A minibinder for the ATP-binding subunit of a ferrichrome ABC transporter

The surface this binder covers is a long, loop-rich stretch flanked by helices and a short strand, mixing exposed hydrophobic side chains with charged ones. It belongs to the ATP-binding protein of a ferrichrome ABC transporter from Actinomycetes. The structures and binding effects described here may be plausible, but all are computed and none is measured.

The target sequence is: MTTTTPAFRIEDLKVKYGSALALNSINAEIPHGVVTGLVGPNGSGKTTLLRTMYGALTPAGGRVLLNGSPLDSLDPREISREISVVVQQSFIPHRMSVLDEVLLGRMPFISDFSPYREEDRKLALDALEAVGMLDKSERRSDELSGGERQRVVIARALAQGSRCILLDEPTNHLDIRYQHEVLELLRDLGRTVVIVLHDLNMAARYCDRIHILSAGRMHSVGAAEQVLLESTIAELYGVNVSRIDHCGKPQFLFTSPTR

The 83-residue starting binder is: DVEKELREILEEAIESGDFDGLSEKVDELIEKYGLKYDEERLVRRILYNFLMGAMIGDKRDLREIVDKVEDLFKKVEEIEKKQ

Modelled complex:
Amino acid sequence: MTTTTPAFRIEDLKVKYGSALALNSINAEIPHGVVTGLVGPNGSGKTTLLRTMYGALTPAGGRVLLNGSPLDSLDPREISREISVVVQQSFIPHRMSVLDEVLLGRMPFISDFSPYREEDRKLALDALEAVGMLDKSERRSDELSGGERQRVVIARALAQGSRCILLDEPTNHLDIRYQHEVLELLRDLGRTVVIVLHDLNMAARYCDRIHILSAGRMHSVGAAEQVLLESTIAELYGVNVSRIDHCGKPQFLFTSPTR
Amino acid sequence: DVEKELREILEEAIESGDFDGLSEKVDELIEKYGLKYDEERLVRRILYNFLMGAMIGDKRDLREIVDKVEDLFKKVEEIEKKQ
Repeated sequence: MTTTTPAFRIEDLKVKYGSALALNSINAEIPHGVVTGLVGPNGSGKTTLLRTMYGALTPAGGRVLLNGSPLDSLDPREISREISVVVQQSFIPHRMSVLDEVLLGRMPFISDFSPYREEDRKLALDALEAVGMLDKSERRSDELSGGERQRVVIARALAQGSRCILLDEPTNHLDIRYQHEVLELLRDLGRTVVIVLHDLNMAARYCDRIHILSAGRMHSVGAAEQVLLESTIAELYGVNVSRIDHCGKPQFLFTSPTR
Repeated sequence: DVEKELREILEEAIESGDFDGLSEKVDELIEKYGLKYDEERLVRRILYNFLMGAMIGDKRDLREIVDKVEDLFKKVEEIEKKQ
């Protein structure tokens, strides 16, 4: 099923903020075609790892390989053709139609801000269909609900046509219904997805593989039922936790520690 | 002039490190000058590229995007003259 080359290979990766090591000797492989969740408490390095994987941060040591090529050997346009990134940003393209916003995802494939081609429009419309927003293609981007907004942001990433989609907390600030809808969409895309999640219940339900980070190191990797153990969660998050089985997936009940 | 004002908006964001509200400032700029279709699309493409660079925060030089604003407006003018 997967190729012999993983989507990402991370080798002895070290990343610093000033003198502080944010990542300390990370080794990992991310396979193609699955949803991989990066989880861990605040300060564990999960967002730092994601940012290094799409080139936003330069390693202090080690390296990241994208489809077998060292990331630092690729120019930004080559990276943009292989990786779509969904992160929180202040960009709201007021008065642009939803279709025009999704077309921005085609920029890596057009030169010097040239007019979009018919192929670009087709791919943008296909992306909107994939996220269930085709019927709103002519709506203004500033007239969307929070859930609709997030679907359009994902469609923009899909229009880029990359094999890998990297998402940094894409369900943050969404109500619970939209959180499930977005994660179901991502699970069902059939693409390579790497996603930072804070909610362990969502990670357990929607990710095929989970990487647990702690204190800048890779703690464990595997399916949710194999790695999201009560003892691990209690140790790393400092909370009381009970693990239950709900609809075939582990789910968790949390309380603060008793003194 | 629109190109100058756009450069000033982007430069202020770089200097302050504050990228919030840029989309609204650019909307106001577009309305103020009544930009034509190609100019509005160009301005929004420049803003998107700038915000992606700021958000990714990596080897991109935000000032390189700002420095290209004049050249990009010239290219739009050349395209419109050919049409």

The binder lays its third helix along this surface, with the second and fourth helices on either side. Every mutation is in the binder, and each mutant is compared with the baseline, the best design so far.

Asp20→Asn/Ile56→Tyr is predicted to strengthen binding and becomes the baseline. In helix 3, Ile56 meets only target Tyr54. The larger tyrosine also reaches target Ile79, Ser80 and Val85 and hydrogen-bonds to the backbone of Ile83. Loop position 20 merely gives up a faint contact with target Ser90, so the tyrosine is the likelier contributor, though it is not tested alone.

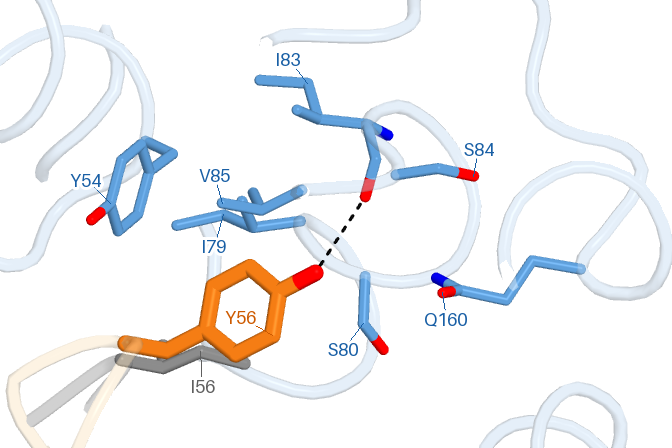
Ile56→Tyr near target Tyr54, Ile79, Ser80, Ile83 and Val85, with the old side chain gray, the new one orange and target residues blue. Here and below, any dashes link polar atoms that lie close in one sampled model; some don't hold up in repeat predictions, and the text doesn't count them.

Arg44→Tyr/Leu72→Tyr is expected to be a stronger binder, and both mutations are kept. Arg44, in helix 3, lies along the target loop at Pro93, His94 and Met96. Tyrosine adds contacts with Phe91 and Arg95 there, and the backbone hydrogen bond shifts from His94 to Arg95. Removing a positive charge beside target Arg95 may also matter. In helix 4, position 72 rests against target Phe113 before and after.

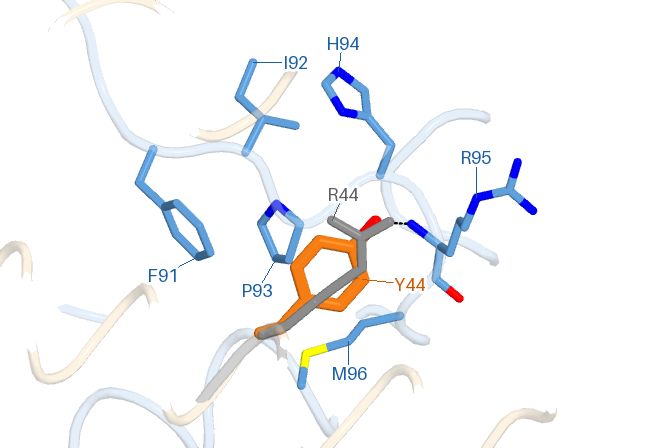
Arg44→Tyr beside the target loop from Phe91 to Met96.

Asp27→Glu/Met55→Leu is predicted to leave binding about the same, so the baseline stands. In helix 2, the longer Glu27 stays against target His94 and gains a salt bridge to Arg95, without evident net benefit. Leu55 covers the same hydrophobic target residues as methionine: Tyr54, Val85 and Val87.

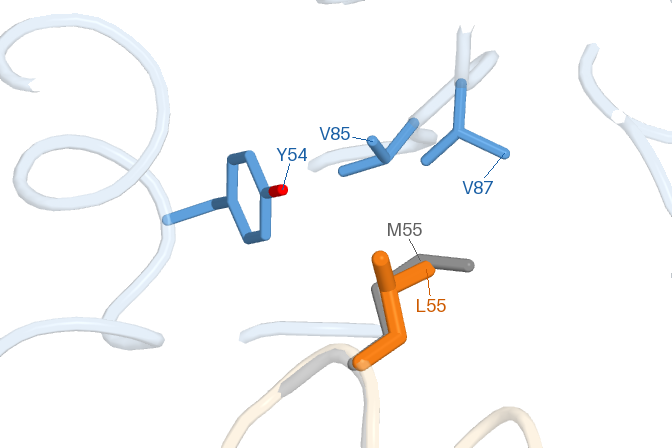
Met55→Leu with target Tyr54, Val85 and Val87.

Arg45→Thr/Gly57→Thr is expected to hurt and is dropped. From helix 3, Arg45 lies against target Leu104, Met107, Phe113 and Tyr116 and hydrogen-bonds to the backbone of Phe113 and Ser114. The short threonine loses those bonds and Tyr116, a plausible cause of the decline. Thr57, in a loop, only grazes the target around Gly55.

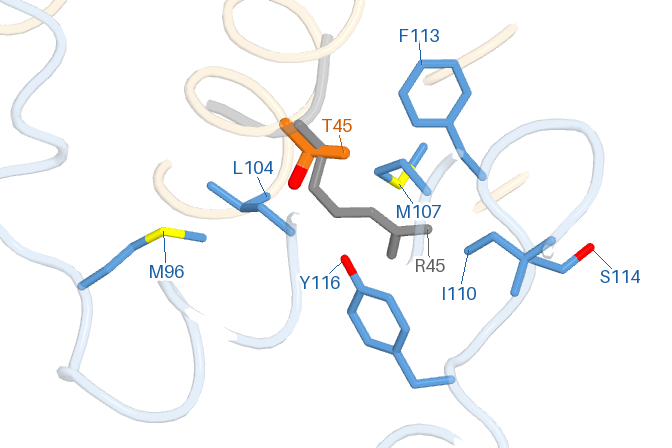
Arg45→Thr among target Leu104, Met107, Phe113, Ser114 and Tyr116.

Ser23→Leu/Asp27→Asn/Asp58→Lys is predicted to weaken binding and is set aside. Leu23, in helix 2, sits more snugly against target Phe91 and Ile92, while Asn27 keeps His94 and Lys58 keeps Pro76. However, binder Ile30, Glu31 and Tyr44 all lose interactions with target Arg95. Removing negative charge near the target's arginines may be unfavorable, but the individual effects cannot be separated.

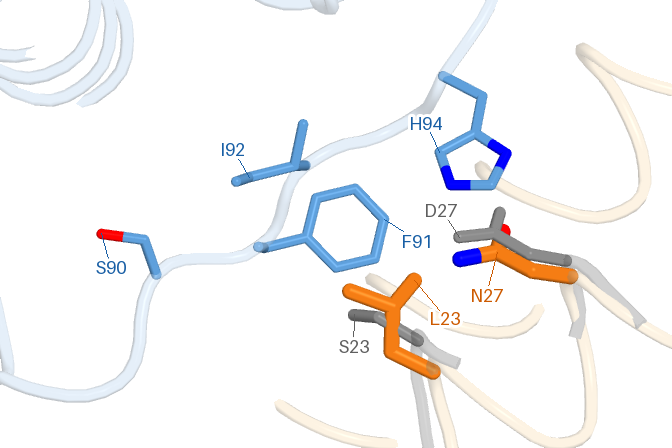
Asp27→Asn and Ser23→Leu near target Phe91, Ile92 and His94.

With Tyr44→Met/Gln83→Trp, little change in binding is expected, and the baseline stays. Methionine loses target Arg95 but still spans Phe91, Pro93 and Met96, suggesting that a ring is not essential here. At the binder's C-terminus, Trp83 gains a contact with target Arg121, which could mask a small cost.

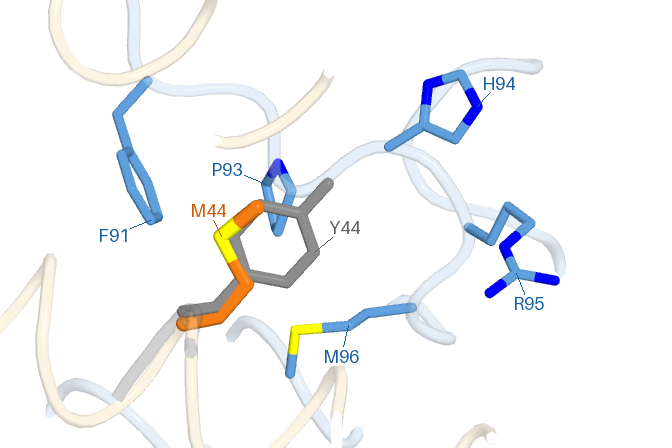
Tyr44→Met with target Phe91, Pro93, Arg95 and Met96.

Arg45→Trp/Gln83→Val is expected to be a much weaker binder and is discarded. Tryptophan touches target Leu104, Asp112 and Phe113 but loses Met107, Tyr116 and the backbone hydrogen bonds. Position 83 has no lasting contact in either form, so the likely lesson is that bulk cannot replace arginine's flexible stem and hydrogen-bonding tip.

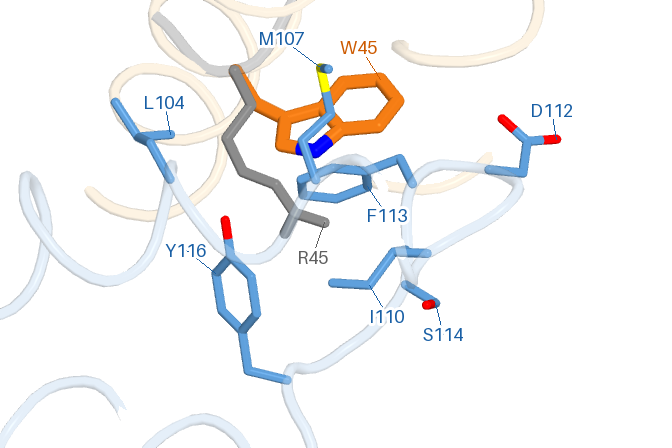
Arg45→Trp near target Leu104, Met107, Asp112, Phe113 and Tyr116.

Asn49→Ala/Leu51→Ile/Val76→Leu makes no appreciable difference to predicted binding and is not kept. In helix 3, Ala49 gives up target Phe113 and only brushes Met107, while Ile51 preserves the contact with Phe91. Position 76 stays clear of the target. The asparagine at 49 appears dispensable.

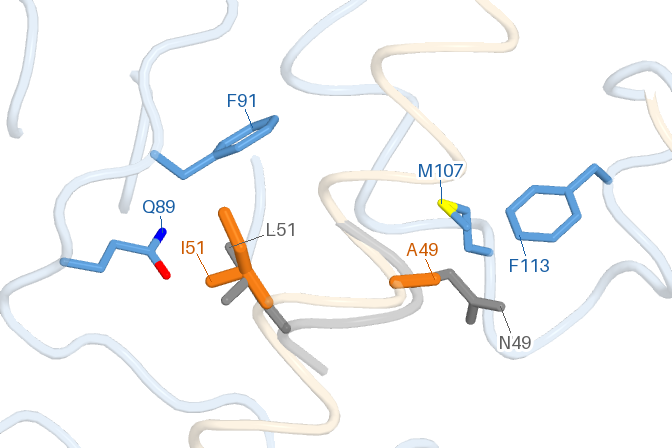
Asn49→Ala and Leu51→Ile with target Phe91, Met107 and Phe113.

Leu42→Phe/Leu47→Tyr is predicted to impair binding, leaving the baseline in place. Both positions are in helix 3: Phe42 makes fuller contact with target Phe113, and Tyr47 stays against Phe91. Meanwhile, binder Tyr44 loses target Arg95 and binder Tyr37 loses its packing against target Asp100. The larger rings may displace their neighbors, though the contacts do not establish this.

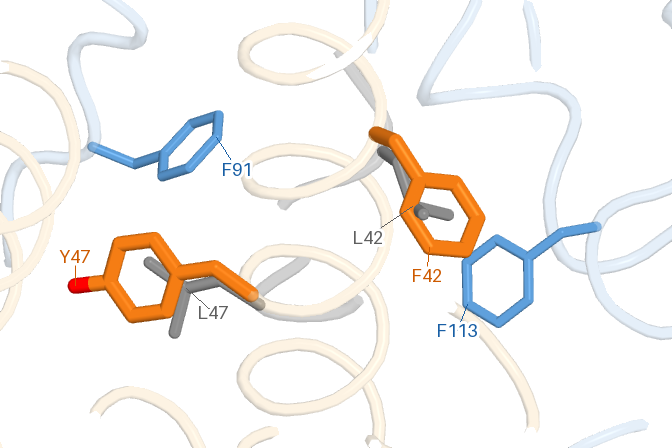
Leu47→Tyr and Leu42→Phe with target Phe91 and Phe113.

Arg45→Leu/Asp58→Met is expected to hurt badly and is dropped. Of arginine's target partners, leucine retains only Leu104, while loop position 58 stays against Pro76. Threonine, tryptophan and leucine all lose Tyr116 and the backbone hydrogen bonds. Each comes with a second mutation, but the shared pattern points to a need for Arg45.

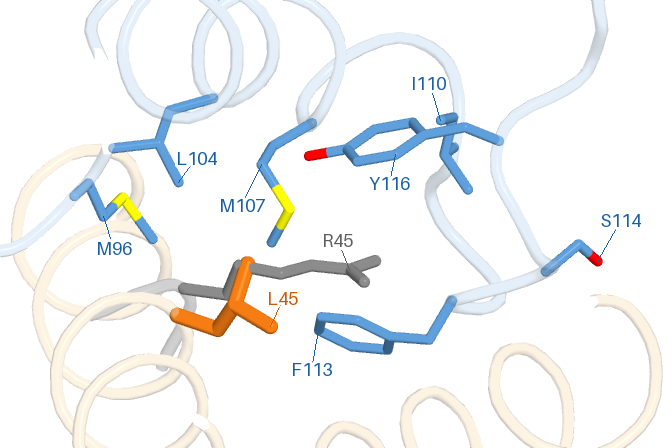
Arg45→Leu among target Leu104, Met107, Phe113, Ser114 and Tyr116.

Ser23→Ile/Tyr48→Val is predicted to weaken binding greatly and is not adopted. Tyr48, midway along helix 3, reaches target Phe91, Leu104 and Arg156. The much smaller valine falls short of Arg156 and probably leaves a gap. Ile23 settles against target Phe91, but binder Asp27 loses target His94, so either mutation could contribute.

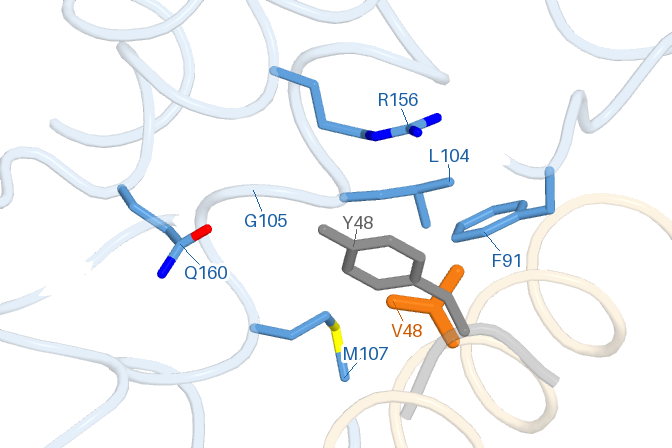
Tyr48→Val with target Phe91, Leu104 and Arg156.

Ile30→Val/Glu40→Gln is expected to neither help nor hurt, and the baseline holds. Position 30 in helix 2 and position 40 in helix 3 both go from resting against target Arg95 to skimming it. Close packing around this arginine seems to contribute little.

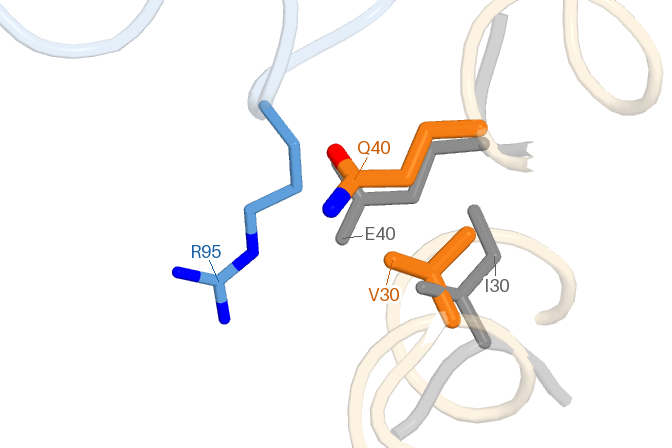
Glu40→Gln and Ile30→Val beside target Arg95.

Tyr44→Leu/Val76→Ile is predicted to impair binding severely and is discarded. Leucine keeps only target Met96, losing Phe91, Pro93 and Arg95, while position 76 remains off the interface. Since methionine at 44 keeps Phe91 and Pro93 and is tolerated, reach across this loop probably matters more than hydrophobicity alone.

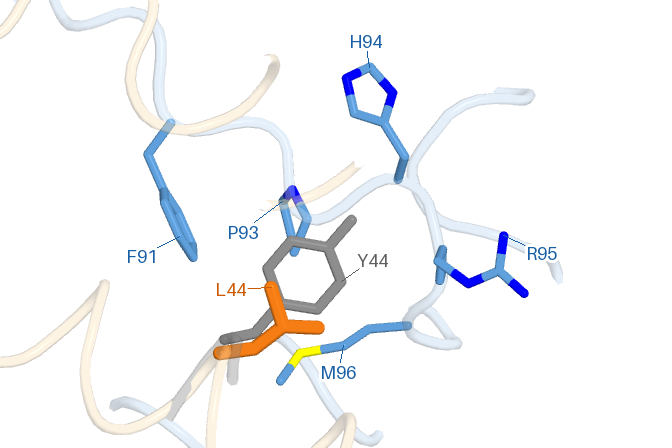
Tyr44→Leu with target Phe91, Pro93, Arg95 and Met96.

Glu31→Ile/Met52→Phe/Tyr72→Asn is expected to be a weaker binder and is set aside. In helix 3, Phe52 turns a slight touch on target Gln160 into contacts with Ser80, Pro108 and Gln160. But Ile31, in helix 2, forfeits the salt bridge to target Arg95, and Asn72 offers target Phe113 a smaller, more polar partner. Other mutants lose that salt bridge without apparent cost, so it is unlikely to be the whole explanation.

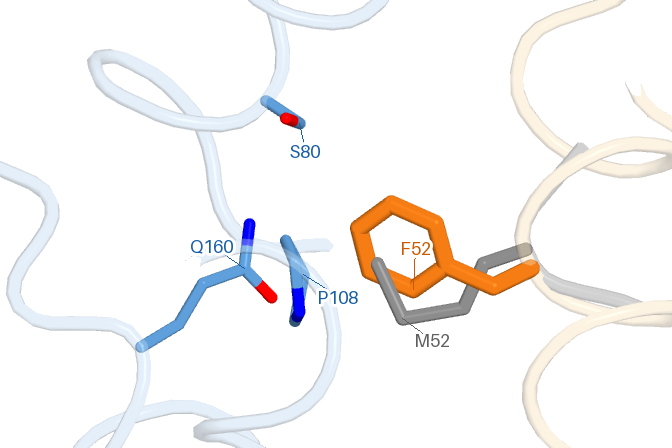
Met52→Phe with target Ser80, Pro108 and Gln160.

For Glu40→Lys/Met52→His, predicted binding is essentially unchanged, as is the baseline. Lys40 trades target Arg95 for Met96, and His52 only brushes target Ser80, Pro108 and Gln160. Tolerance of a charge reversal suggests that the acid at 40 is unimportant.

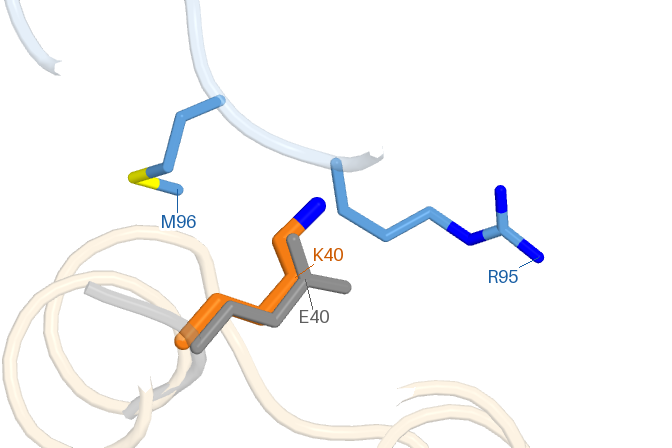
Glu40→Lys beside target Arg95 and Met96.

Asp27→Gln/Met55→Asp is expected to bind about as well as the baseline and is not carried forward. Gln27 stays against target His94 but loses the hydrogen bond, and Asp55 makes only glancing contact with the hydrophobic patch of target Tyr54, Val85 and Val87. A new hydrogen bond from binder Tyr48 to target Arg156 may compensate, or position 55 may be exposed enough to accept a charge.

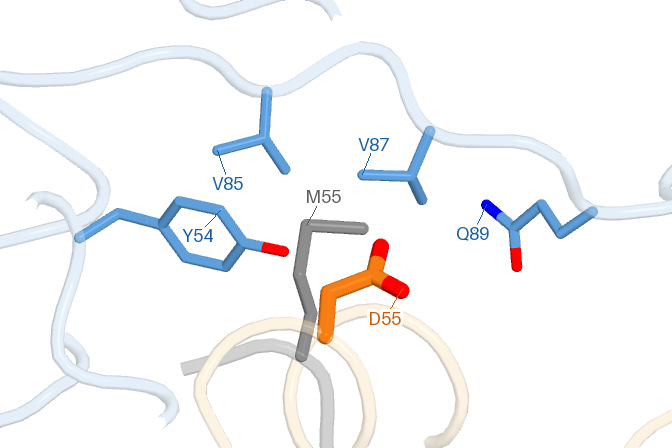
Met55→Asp near target Tyr54, Val85, Val87 and Gln89.

Glu40→Met/Asn49→Ser/Lys68→Arg is predicted to improve binding and becomes the baseline. Met40 lies against target Met96 as well as Arg95, while the smaller Ser49 keeps Phe113 and releases Met107. In helix 4, Lys68 has no stable partner, whereas Arg68 forms a salt bridge with target Asp112. The added packing and charge pairing are both plausible contributors, but neither is isolated.

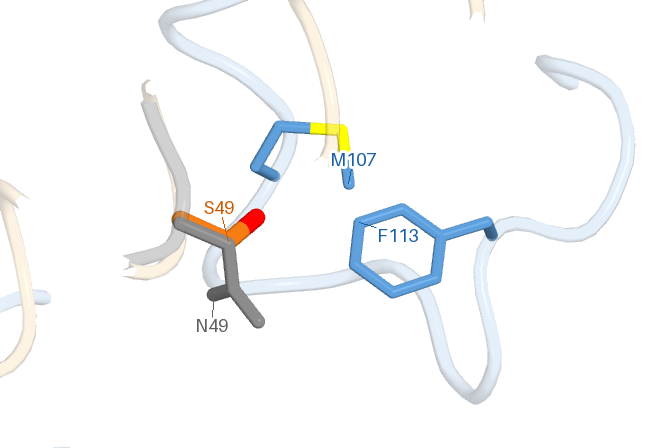
Asn49→Ser with target Met107 and Phe113.

That mutant is the best design overall and is expected to be a much stronger binder than the start. It carries Asp20→Asn/Glu40→Met/Arg44→Tyr/Asn49→Ser/Ile56→Tyr/Lys68→Arg/Leu72→Tyr, and its modelled interface is a confident prediction.

Its sequence is: DVEKELREILEEAIESGDFNGLSEKVDELIEKYGLKYDEMRLVYRILYSFLMGAMYGDKRDLREIVDRVEDYFKKVEEIEKKQ

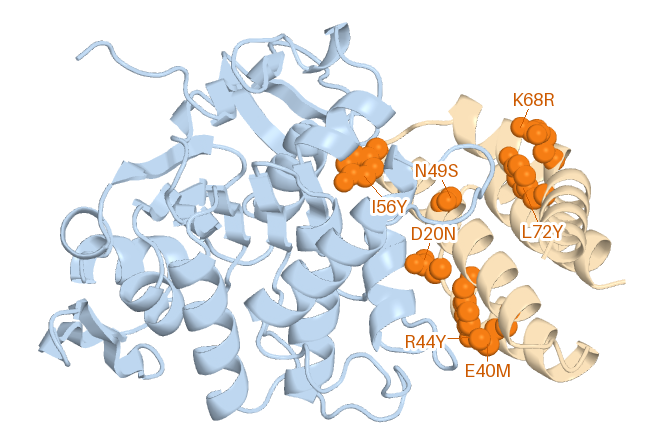
The whole final complex, with the target pale blue, the binder pale orange and the side chains that differ from the start as orange spheres.

The predictions favor a binder anchored by long side chains on helix 3. They favor arginine at 45, bonded to the target backbone at Phe113 and Ser114; tyrosine, or perhaps methionine, at 44 to span target Phe91, Pro93 and Met96; and tyrosines at 48, reaching target Arg156, and at 56, beside target Ile79 and Val85. Around this core, the favored combination includes Met40 against target Met96, Arg68 paired with target Asp112 and Tyr72 against target Phe113. Binder positions 30, 49 and 55 appear more forgiving.

The predictions argue against replacing Arg45, placing leucine at 44 or valine at 48, and adding rings at 42 and 47 together. Because the mutations come in groups, these preferences remain inferences, but extra hydrophobic contact repeatedly brings no predicted gain when established interactions are lost alongside it.